Bacteroidota RelE/ParE-family toxin: working through antibody replacements one candidate at a time

The target is a type II toxin-antitoxin system RelE/ParE family toxin from Bacteroidota: MKRYTVVVSQTAERELSKLPARTVERIINVLKSLEQNPRPVSCRKLKGYKNLWRFRIGDYRVIYSIDDIILLVDVREAGHRKDIYNKL
The starting binder is an antibody Fv, with H: for heavy and L: for light, each chain numbered sequentially: VH: QVQLEQSGAEVKKPGSSVKVSCKASGPIFNIYAISWVRQAPGQGLEWMGRIRFENGKTNYAQKFQGRVTFTADKSTATSYMELRSLKSEDTAVYYCARHYGMSNNDSMDVWGLGTTVTVSS VL: DIVMTQSPLSLPVIPGEPASISCRSSQSLLNSNGQNNLDWYLQKPGQSPQLLIYLASVRESGVPDRFSGSGSGTDFTLTISRVEAEDVGVYYCLQTFQTPQNTFGGGTKLEIK

Predicted structure:
């Protein structure tokens, strides 16, 4: 079974630092699960972007990319749903 | 914004111990591991081991097994490296470094400025 | 422990020219997922080390694209397509395959002719 390396970009890390602690904990648990399955049922591929995916926790979204060749998940952005897509 | 702040330089006698601190400044420090790496004057880098903030689990390089202890205090976001039974060859700069990513990736993307430890009679 | 051997030990270069640094491991660094557990670090004069490349070929964020990593198994290369003055320092490879017994190479000093 393939195991992905999950890394958190500095941008995403800064954005996570601004979120409520309970929300961050829930996000981190999902990030850990991406090692085993980078495309959980709850995720969606972002239309109009090459290889960007997102999952949600309440009103918050996390955007990440997947490289299936080197087994790398790169967490790009995190934030409130009303703001997150303006950053892309 | 993520920074690792290390304690100041130390001068020690042979046979004593030194304890170096490494404080993480970011709010999500607890998902990362800290490695300790040393560099003797004019020499290369030497990996000493790691500790995970989340559960305190430690792994030591074989060379240091039995002489080094890492601890972590989640309440202060601080890791400590204690090296015992110091010898002159332990004179070095001791770096702490944060692992890159959340899983088995031991790559180190954030480094402290280093703590100089001098062991002399 | 896995022994990491770097060459050359010293690499004088002319700015604008390419440079290559070799790192060899005593055992394969290729894990069961097909990833090579090999990093490259640069320590500029008077500074802490900084990560350049991980997983043998992935550039860390903010690292210029003139840096590239290649190789697999036991033989790895860091290439700088056009050396700049700010690239001077000591380059280290690190194997993270035999964790927690990670080991650095001996270093390669890149300097301007």
């Amino acid at each position: 079974m393939k195991r992905y390396t999950v890394v958190v970009s500095q941008t995403a890390e800064r954005e996570l630092s601004k979120l409520p602690a309970r929300t961050v904990e829930r996000i981190i648990n999902v990030l850990k699960s991406l090692e085993q399955n980078p495309r959980p049922v709850s995720c969606r591929k972002l239309k109009g972007y090459k290889n960007l995916w997102r999952f949600r926790i309440g009103d918050y979204r996390v955007i990440y990319s997947i490289d299936d060749i080197i087994l790398l998940v790169d967490v790009r952005e995190a934030g409130h749903r009303k703001d997150i897509y303006n950053k892309l | 914004q993520v920074q690792l702040e290390q304690s100041g330089a130390e001068v020690k006698k042979p046979g004593s111990s030194v304890k170096v601190s490494c404080k993480a400044s970011g709010p999500i420090f607890n998902i990362y591991a800290i490695s300790w790496v040393r560099q003797a004057p004019g020499q290369g880098l030497e990996w000493m081991g790691r500790i995970r903030f989340e559960n305190g689990k430690t792994n030591y390089a074989q060379k240091f097994q039995g002489r080094v202890t890492f601890t972590a205090d989640k309440s202060t976001a601080t890791s400590y490296m204690e090296l015992r039974s110091l010898k002159s060859e332990d004179t070095a700069v001791y770096y702490c470094a944060r692992h890159y990513g959340m899983s088995n990736n031991d790559s180190m993307d954030v480094w402290g400025l280093g703590t100089t430890v001098t062991v002399s009679s | 422990d896995i022994v990491m051997t770097q060459s050359p030990l010293s690499l004088p270069v002319i700015p604008g020219e390419p440079a290559s640094i070799s790192c060899r491991s005593s055992q394969s660094l290729l894990n069961s997922n097909g990833q090579n557990n090999l990093d490259w670090y640069l320590q500029k004069p008077g500074q802490s080390p900084q990560l350049l490349i991980y997983l043998a070929s992935v550039r860390e964020s903010g690292v210029p694209d003139r840096f590239s990593g290649s190789g697999s198994g036991t033989d790895f290369t860091l290439t700088i397509s056009r050396v700049e003055a700010e690239d001077v320092g000591v380059y280290y490879c690190l194997q993270t395959f035999q964790t927690p017994q990670n080991t650095f190479g001996g270093g390669t000093k890149l300097e301007i002719k």
All structures and binding effects here are computed; they are plausible, but nothing has been measured.

1. The first candidate is H:P27H/H:Y32K/H:M102W/L:Q35Y. For this variant, binding to the target probably deteriorates, and by a large margin. In the template, H:Pro27 and H:Tyr32 in CDR-H1 sit against target Ser17 and Glu13. H:Met102 in CDR-H3 lies against target Val6, Ile28, Leu31 and Lys32, while L:Gln35 in CDR-L1 hydrogen-bonds to target Thr5 and to the backbone of Ile70 and Leu71. The model finds no reliable placement for the variant, so its new contacts can't be read. One possible reason is size: Trp is much bulkier than Met at a closely surrounded position. The four replacements came together, so the blame can't be divided. The template stays as it was.

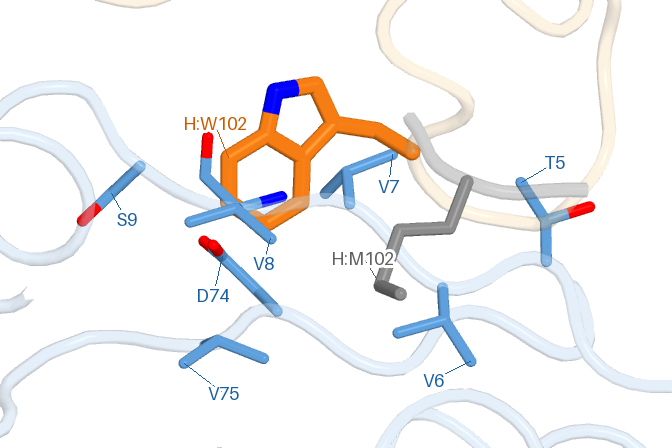
Close-up of H:M102W, with the old side chain gray, the new one orange and target residues including Val6, Val8 and Thr5 blue; the variant is laid onto the earlier design's pose. Dashes in these pictures mark polar contacts in a single prediction; the text counts only contacts that most of the models share.

2. Next is H:I31V, a single replacement in CDR-H1. So, the H:I31V variant versus the template: they are predicted to bind about the same. H:Ile31 rests on target Ile28, on a helix, and H:Val31 does too. Nearby, H:Pro27 picks up a contact with target Leu16. Val is one carbon smaller but just as hydrophobic, which probably explains why so little changes. The replacement isn't carried forward, so Ile31 remains in the template.

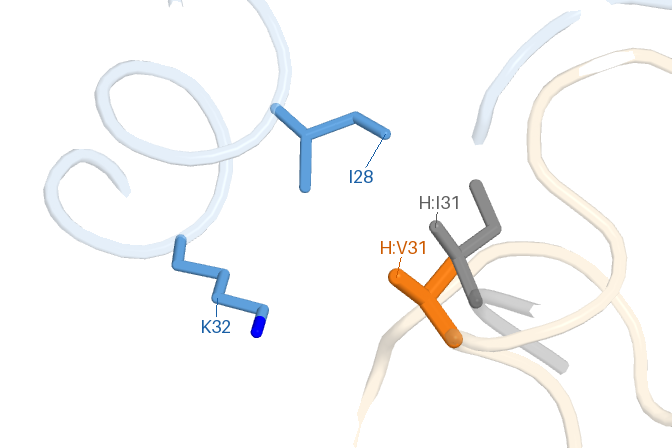
Close-up of H:I31V beside target Ile28 and Lys32.

3. This candidate is H:N104V/L:L55A. Its predicted affinity stands far below that of the template. Before the change, H:Asn104 in CDR-H3 only grazes target Arg3, and L:Leu55 in CDR-L2 makes equally light contact with target Thr5 and Ile70. Afterwards there is no dependable pose to inspect. Val can't offer the polar side chain that Asn presents near Arg3, and Ala is much smaller than Leu, but contacts this slight don't really explain so large a drop. The template is unchanged.

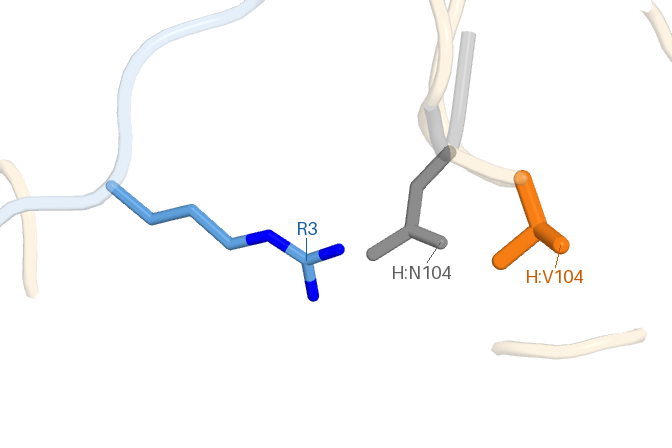
Close-up of H:N104V near target Arg3.

4. Here the candidate is H:G101Y/H:N104W/L:Q35H/L:Y54V. In the predictions it behaves as a badly compromised binder. H:Gly101 in CDR-H3 lies close to target Val6 and Val7. H:Asn104 is near Arg3, and L:Gln35 holds its hydrogen bonds to Thr5 and to the backbone of Ile70 and Leu71. L:Tyr54, a framework residue beside CDR-L2, lightly touches target Val7 and Leu72. The variant's placement is too uncertain to say what replaces any of this. Putting large aromatic rings where Gly and Asn sit may simply demand too much room, though the other two replacements could matter as much. The template stands.

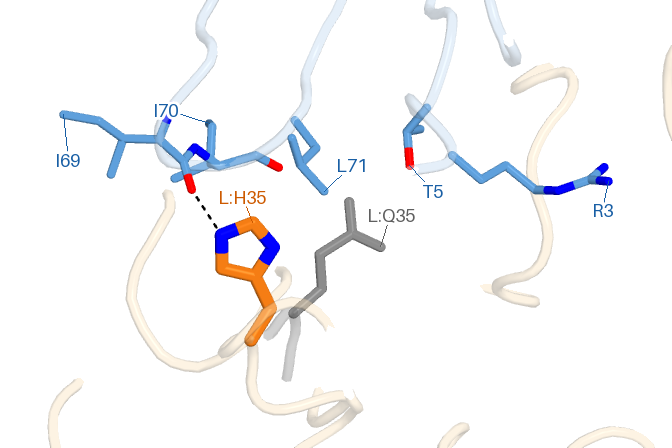
Close-up of L:Q35H, with target Arg3, Thr5, Ile69, Ile70 and Leu71.

5. The candidate is H:R98H, alone. For this variant, binding to the target probably deteriorates, clearly but less drastically than in the collapses above. H:Arg98, at the start of CDR-H3, forms a salt bridge with target Glu13 on a helix. H:His98 makes no lasting contact with the target. His is shorter than Arg and mostly uncharged at neutral pH, so the likely cost is the lost charge pairing. With only one replacement, the predicted loss can be assigned to this position. Arg98 stays in the template.

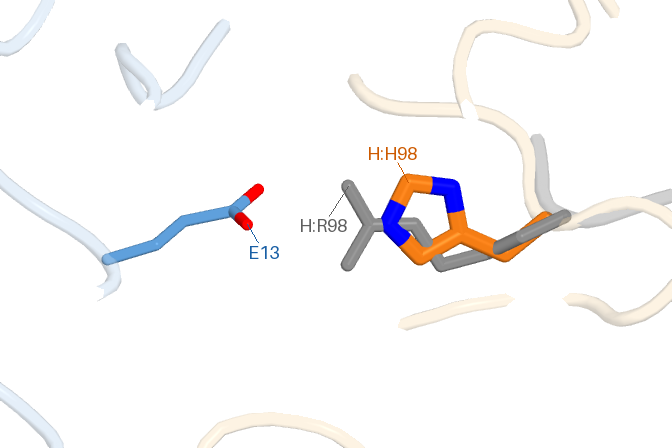
Close-up of H:R98H and target Glu13.

6. Now L:Y54D, also alone. So, the L:Y54D variant versus the template: the variant is predicted to bind much more weakly. L:Tyr54 sits by target Val7 and Leu72, two hydrophobic strand residues, and its contact with them is light. No trustworthy pose emerges for the Asp version. A small, negatively charged side chain is a poor partner for Val and Leu, which is a reasonable inference for the direction of the change. The size of the drop is more than the modest original contact would suggest. The template keeps Tyr54.

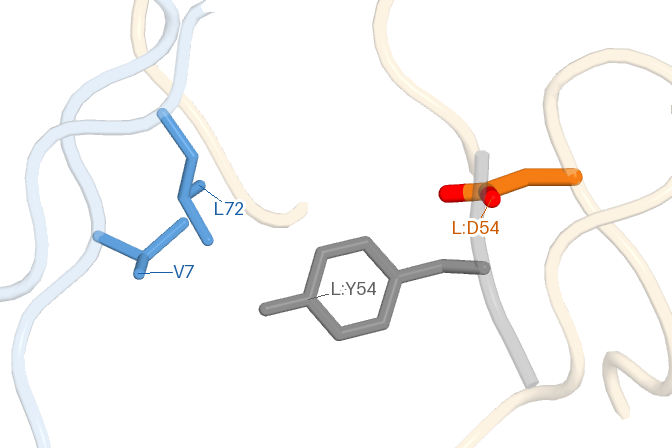
Close-up of L:Y54D beside target Val7 and Leu72.

7. This candidate, H:I28L/H:I31V, brings back the earlier Val31 with a second CDR-H1 replacement. Its predicted affinity stands above that of the template. H:Ile28 contacts target Glu13 and Leu16; H:Leu28 reaches those two plus Val8 and Ile28. H:Val31 now rests on target Lys32 instead of Ile28, and H:Pro27 adds Glu13 and Leu16 to its contacts. Leu probably suits this mostly hydrophobic patch. Since Val31 alone changed little, the gain seems to need Leu28, though Leu28 was never tried by itself. Both replacements are carried forward in the new template.

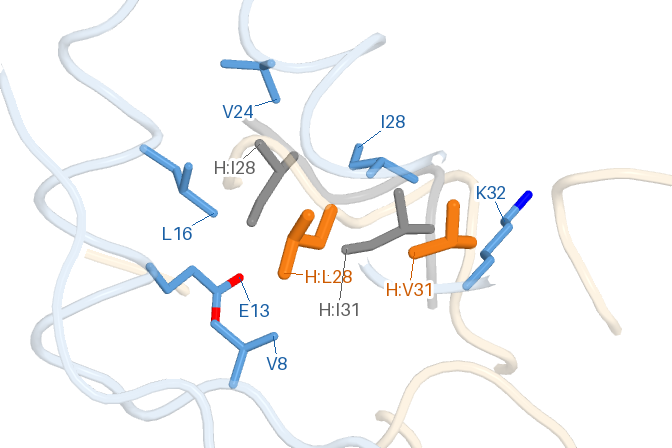
Close-up of H:I28L/H:I31V, with target Val8, Glu13, Leu16, Val24, Ile28 and Lys32.

8. The candidate is H:P27V/H:Y32T/H:R98Y/H:S103E. In the predictions it behaves as a severely compromised binder. In the template, H:Pro27 lies on target Glu13, Leu16 and Ser17, and H:Tyr32 brushes Val8 and Glu13. H:Arg98 keeps its salt bridge with Glu13, and H:Ser103 hydrogen-bonds to target Glu35 through both backbone and side chain. The model can't place the variant with any assurance. Charge offers a plausible reason: Tyr98 gives up the positive partner for Glu13, and Glu103 puts a negative group near the negative Glu35. The individual shares remain unknown, and the template doesn't change.

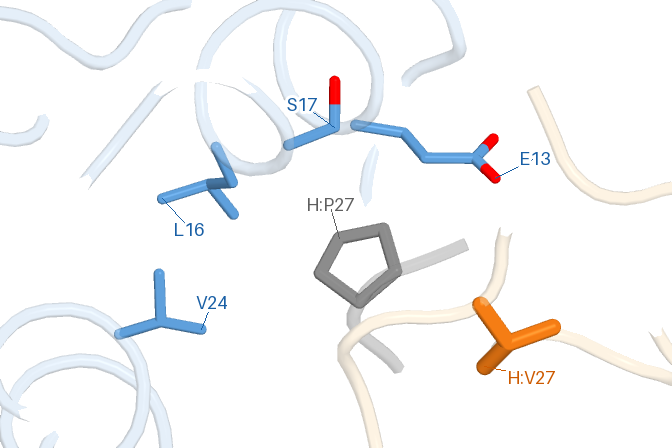
Close-up of H:P27V, with target Glu13, Leu16, Ser17 and Val24.

9. Next comes H:Y100V/H:M102L/L:N33D/L:E60A. For this variant, binding to the target probably improves. H:Leu102 keeps the backbone-to-backbone hydrogen bond with target Val6, while its side chain shifts from Val6 to Val8 and Leu31. H:Val100 touches target Val7 more lightly than Tyr100 did. L:Asp33 loses a hydrogen bond to the backbone of Arg3 but stays on Leu71, which L:Gln35 now contacts as well. L:60 has no steady target contact before or after. Leu102 fits its hydrophobic neighbors, but no variant isolates it, so the gain belongs to the set. All four replacements enter the template.

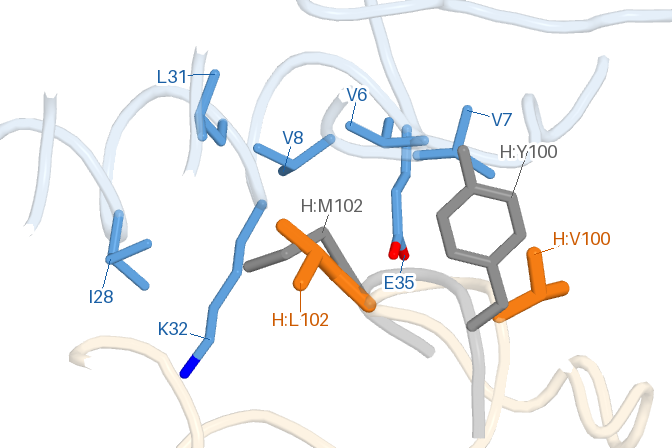
Close-up of H:M102L/H:Y100V, with target residues including Val6, Val7, Val8 and Leu31.

10. The candidate is H:L28E/H:N104V/L:D33R/L:L55S. So, this variant versus the template: it is predicted to bind far more weakly, and in a different pose. H:Leu28 had rested on target Val8, Glu13, Leu16 and Ile28; H:Glu28 holds nothing steadily. H:Val104 and L:Ser55 also lack steady contacts. L:Arg33, by contrast, gains a salt bridge with target Glu13 and contacts Ile28, in place of Asp33's contact with Leu71. That new bridge evidently doesn't compensate. A charged Glu28 is ill suited to a hydrophobic patch that also includes Glu13, but the whole binder has moved, so no single cause can be named. The template remains.

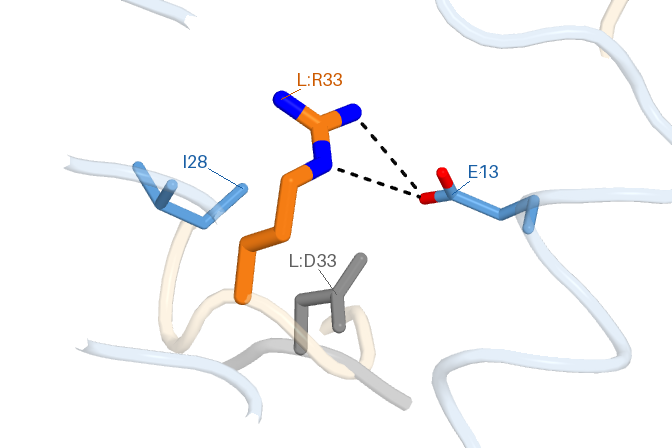
Close-up of L:D33R with target Glu13 and Ile28; the old binder is laid onto the new pose.

11. This one is H:L28K/H:L102T/H:N105L/L:Y54N. Its predicted affinity stands far below that of the template. The replacements touch four contact points: H:Leu28 on its helix patch, H:Leu102 against target Val8 and Leu31, H:Asn105 against target Thr5, and L:Tyr54 near Val7 and Leu72. No pose is reliable enough to show what the new side chains do. Lys28 and Thr102 are both more polar than the Leu residues they replace, which may weaken hydrophobic contact. The separate effects can't be untangled, and the template is kept.

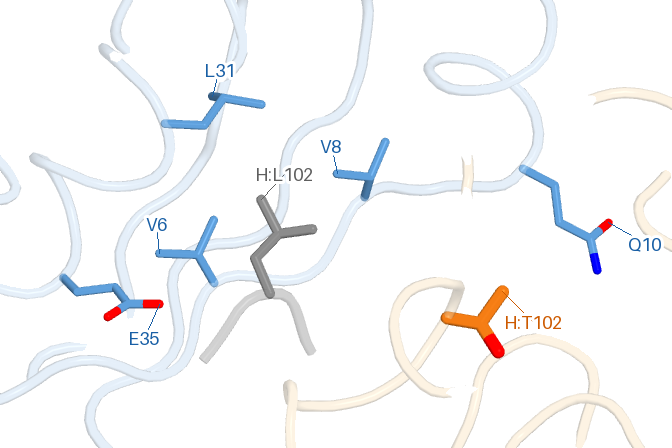
Close-up of H:L102T, with target Val6, Val8, Gln10, Leu31 and Glu35; the variant is laid onto the earlier design's pose.

12. L:Y54D returns, this time on the newer template. In the predictions it behaves as a heavily compromised binder. L:Asp54 has no steady contact with the target, whereas Tyr54 had at least touched Val7 and Leu72. The disturbance spreads: H:Asn105 loses its contact with target Thr5, and L:Gln35 loses its hydrogen bond to the same residue. As before, a small acid in place of an aromatic ring beside Val and Leu is the likely problem. Two different templates now give the same prediction. Tyr54 stays.

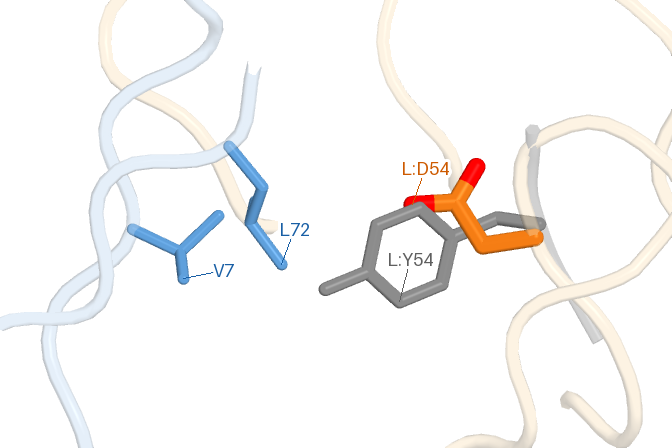
Close-up of L:Y54D on the newer template, with target Val7 and Leu72.

13. The candidate is H:N105M/L:Y54L/L:S57P/L:S61I. For this variant, binding to the target probably deteriorates, again by a wide margin. H:Met105 still rests on target Thr5. L:Leu54 and L:Pro57 have no steady contact, and L:Ile61 brushes Val8 and Ser9 where Ser61 had brushed Gln10. L:Asp33 loses Leu71, and L:Gln35 loses its hydrogen bonds to Thr5 and to the backbone of Leu71. Leu54 is hydrophobic but lacks Tyr's aromatic ring, so hydrophobicity alone may not be enough there. The mixture prevents a firmer reading. The template is unchanged.

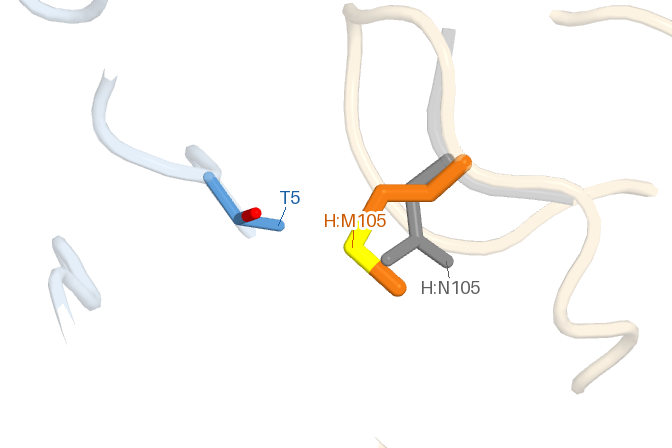
Close-up of H:N105M and target Thr5.

14. Now a single replacement in CDR-H3, H:G101A. So, the H:G101A variant versus the template: the variant is predicted to bind tighter. H:Gly101 sits lightly against target Val6 and Val7. H:Ala101 does the same and also brushes Thr5. Its one added methyl group probably supplies a little extra contact without needing much space. The listed contacts change only slightly, so they explain the gain only in part, but the credit does belong to this replacement. Ala101 joins the template.

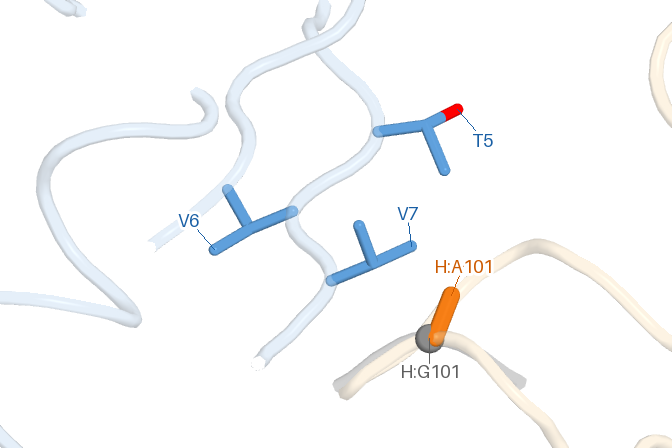
Close-up of H:G101A, with target Thr5, Val6 and Val7.

15. The candidate is H:A101F/L:Q35N. Its predicted affinity stands far below that of the template. H:Phe101 still only grazes target Val6 and Val7, despite its much larger side chain. L:Asn35 keeps a hydrogen bond to the backbone of target Ile70 and rests on that residue, but the bonds to Thr5 and to the backbone of Leu71 disappear, as does contact with Leu71's side chain. H:Asn105 also loses Thr5. Asn is shorter than Gln, which may limit its reach; Phe's bulk may add to the trouble. The pair was not separated, and the template stands.

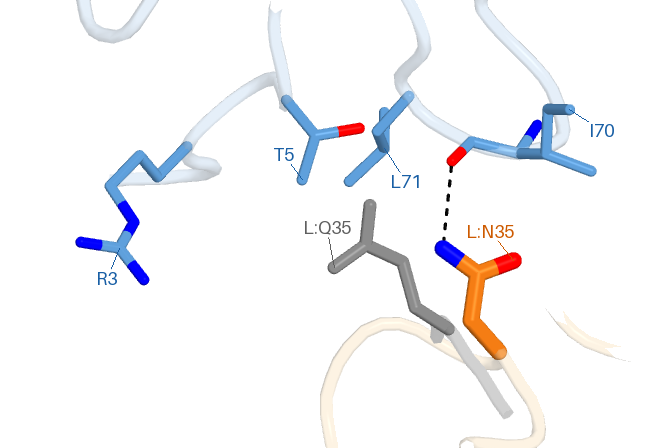
Close-up of L:Q35N, with target Arg3, Thr5, Ile70 and Leu71.

16. The last candidate is H:D109N, late in CDR-H3. In the predictions it behaves as a binder equivalent to the template. Neither H:Asp109 nor H:Asn109 has a steady contact with the target. Replacing the charged acid with its neutral amide therefore has little to disturb at the interface, which fits the flat result. Asp109 is retained.

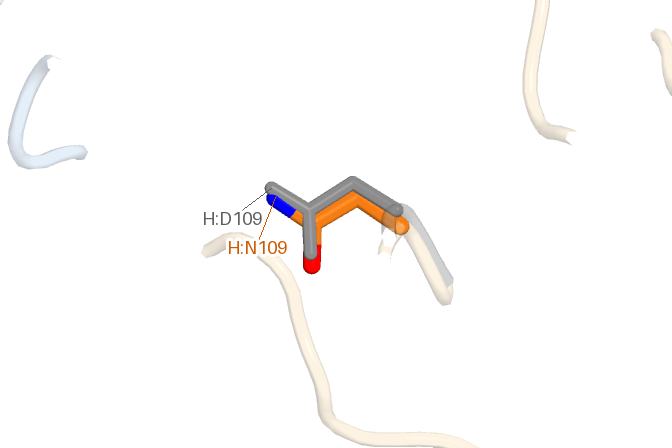
Close-up of H:D109N, where no target residue is close enough to be drawn.

The overall best is the template from candidate 14, carrying H:I28L/H:I31V/H:Y100V/H:G101A/H:M102L and L:N33D/L:E60A. It is predicted to bind far better than the starting design: VH: QVQLEQSGAEVKKPGSSVKVSCKASGPLFNVYAISWVRQAPGQGLEWMGRIRFENGKTNYAQKFQGRVTFTADKSTATSYMELRSLKSEDTAVYYCARHVALSNNDSMDVWGLGTTVTVSS VL: DIVMTQSPLSLPVIPGEPASISCRSSQSLLNSDGQNNLDWYLQKPGQSPQLLIYLASVRASGVPDRFSGSGSGTDFTLTISRVEAEDVGVYYCLQTFQTPQNTFGGGTKLEIK

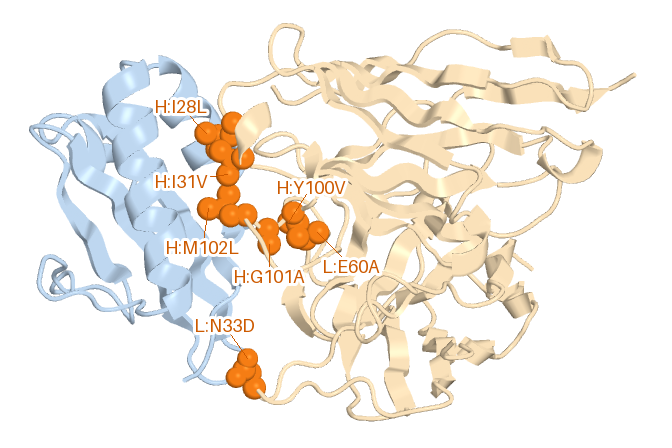
The whole final complex, with the target pale blue, the binder pale orange and the side chains that differ from the start shown as orange spheres.

What does this target want from a binder? The predictions favor a hydrophobic CDR-H1 against the helix patch around target Leu16 and Ile28: Leu at H:28, and Ile or Val at H:31. Glu and Lys at H:28 appeared only in failing mixtures, so avoiding charge there is sensible but unproven. Keep H:Arg98 for target Glu13; losing it to His alone was costly.

In the middle of CDR-H3, the predictions favor small Ala at H:101 and medium-sized, hydrophobic Leu at H:102. Tyr or Phe at 101, and Trp or Thr at 102, all came in poorly predicted combinations. H:Ser103 is worth keeping beside target Glu35, where another acid looks risky.

On the light chain, retain L:Gln35 for its hydrogen bonds to target Thr5 and the Ile70–Leu71 backbone; Tyr, His and Asn each appeared in a losing combination. Above all, keep L:Tyr54: Asp failed there alone on two templates, and Val, Asn and Leu fared no better in mixtures. Positions without target contact, such as H:109, seem freer to vary.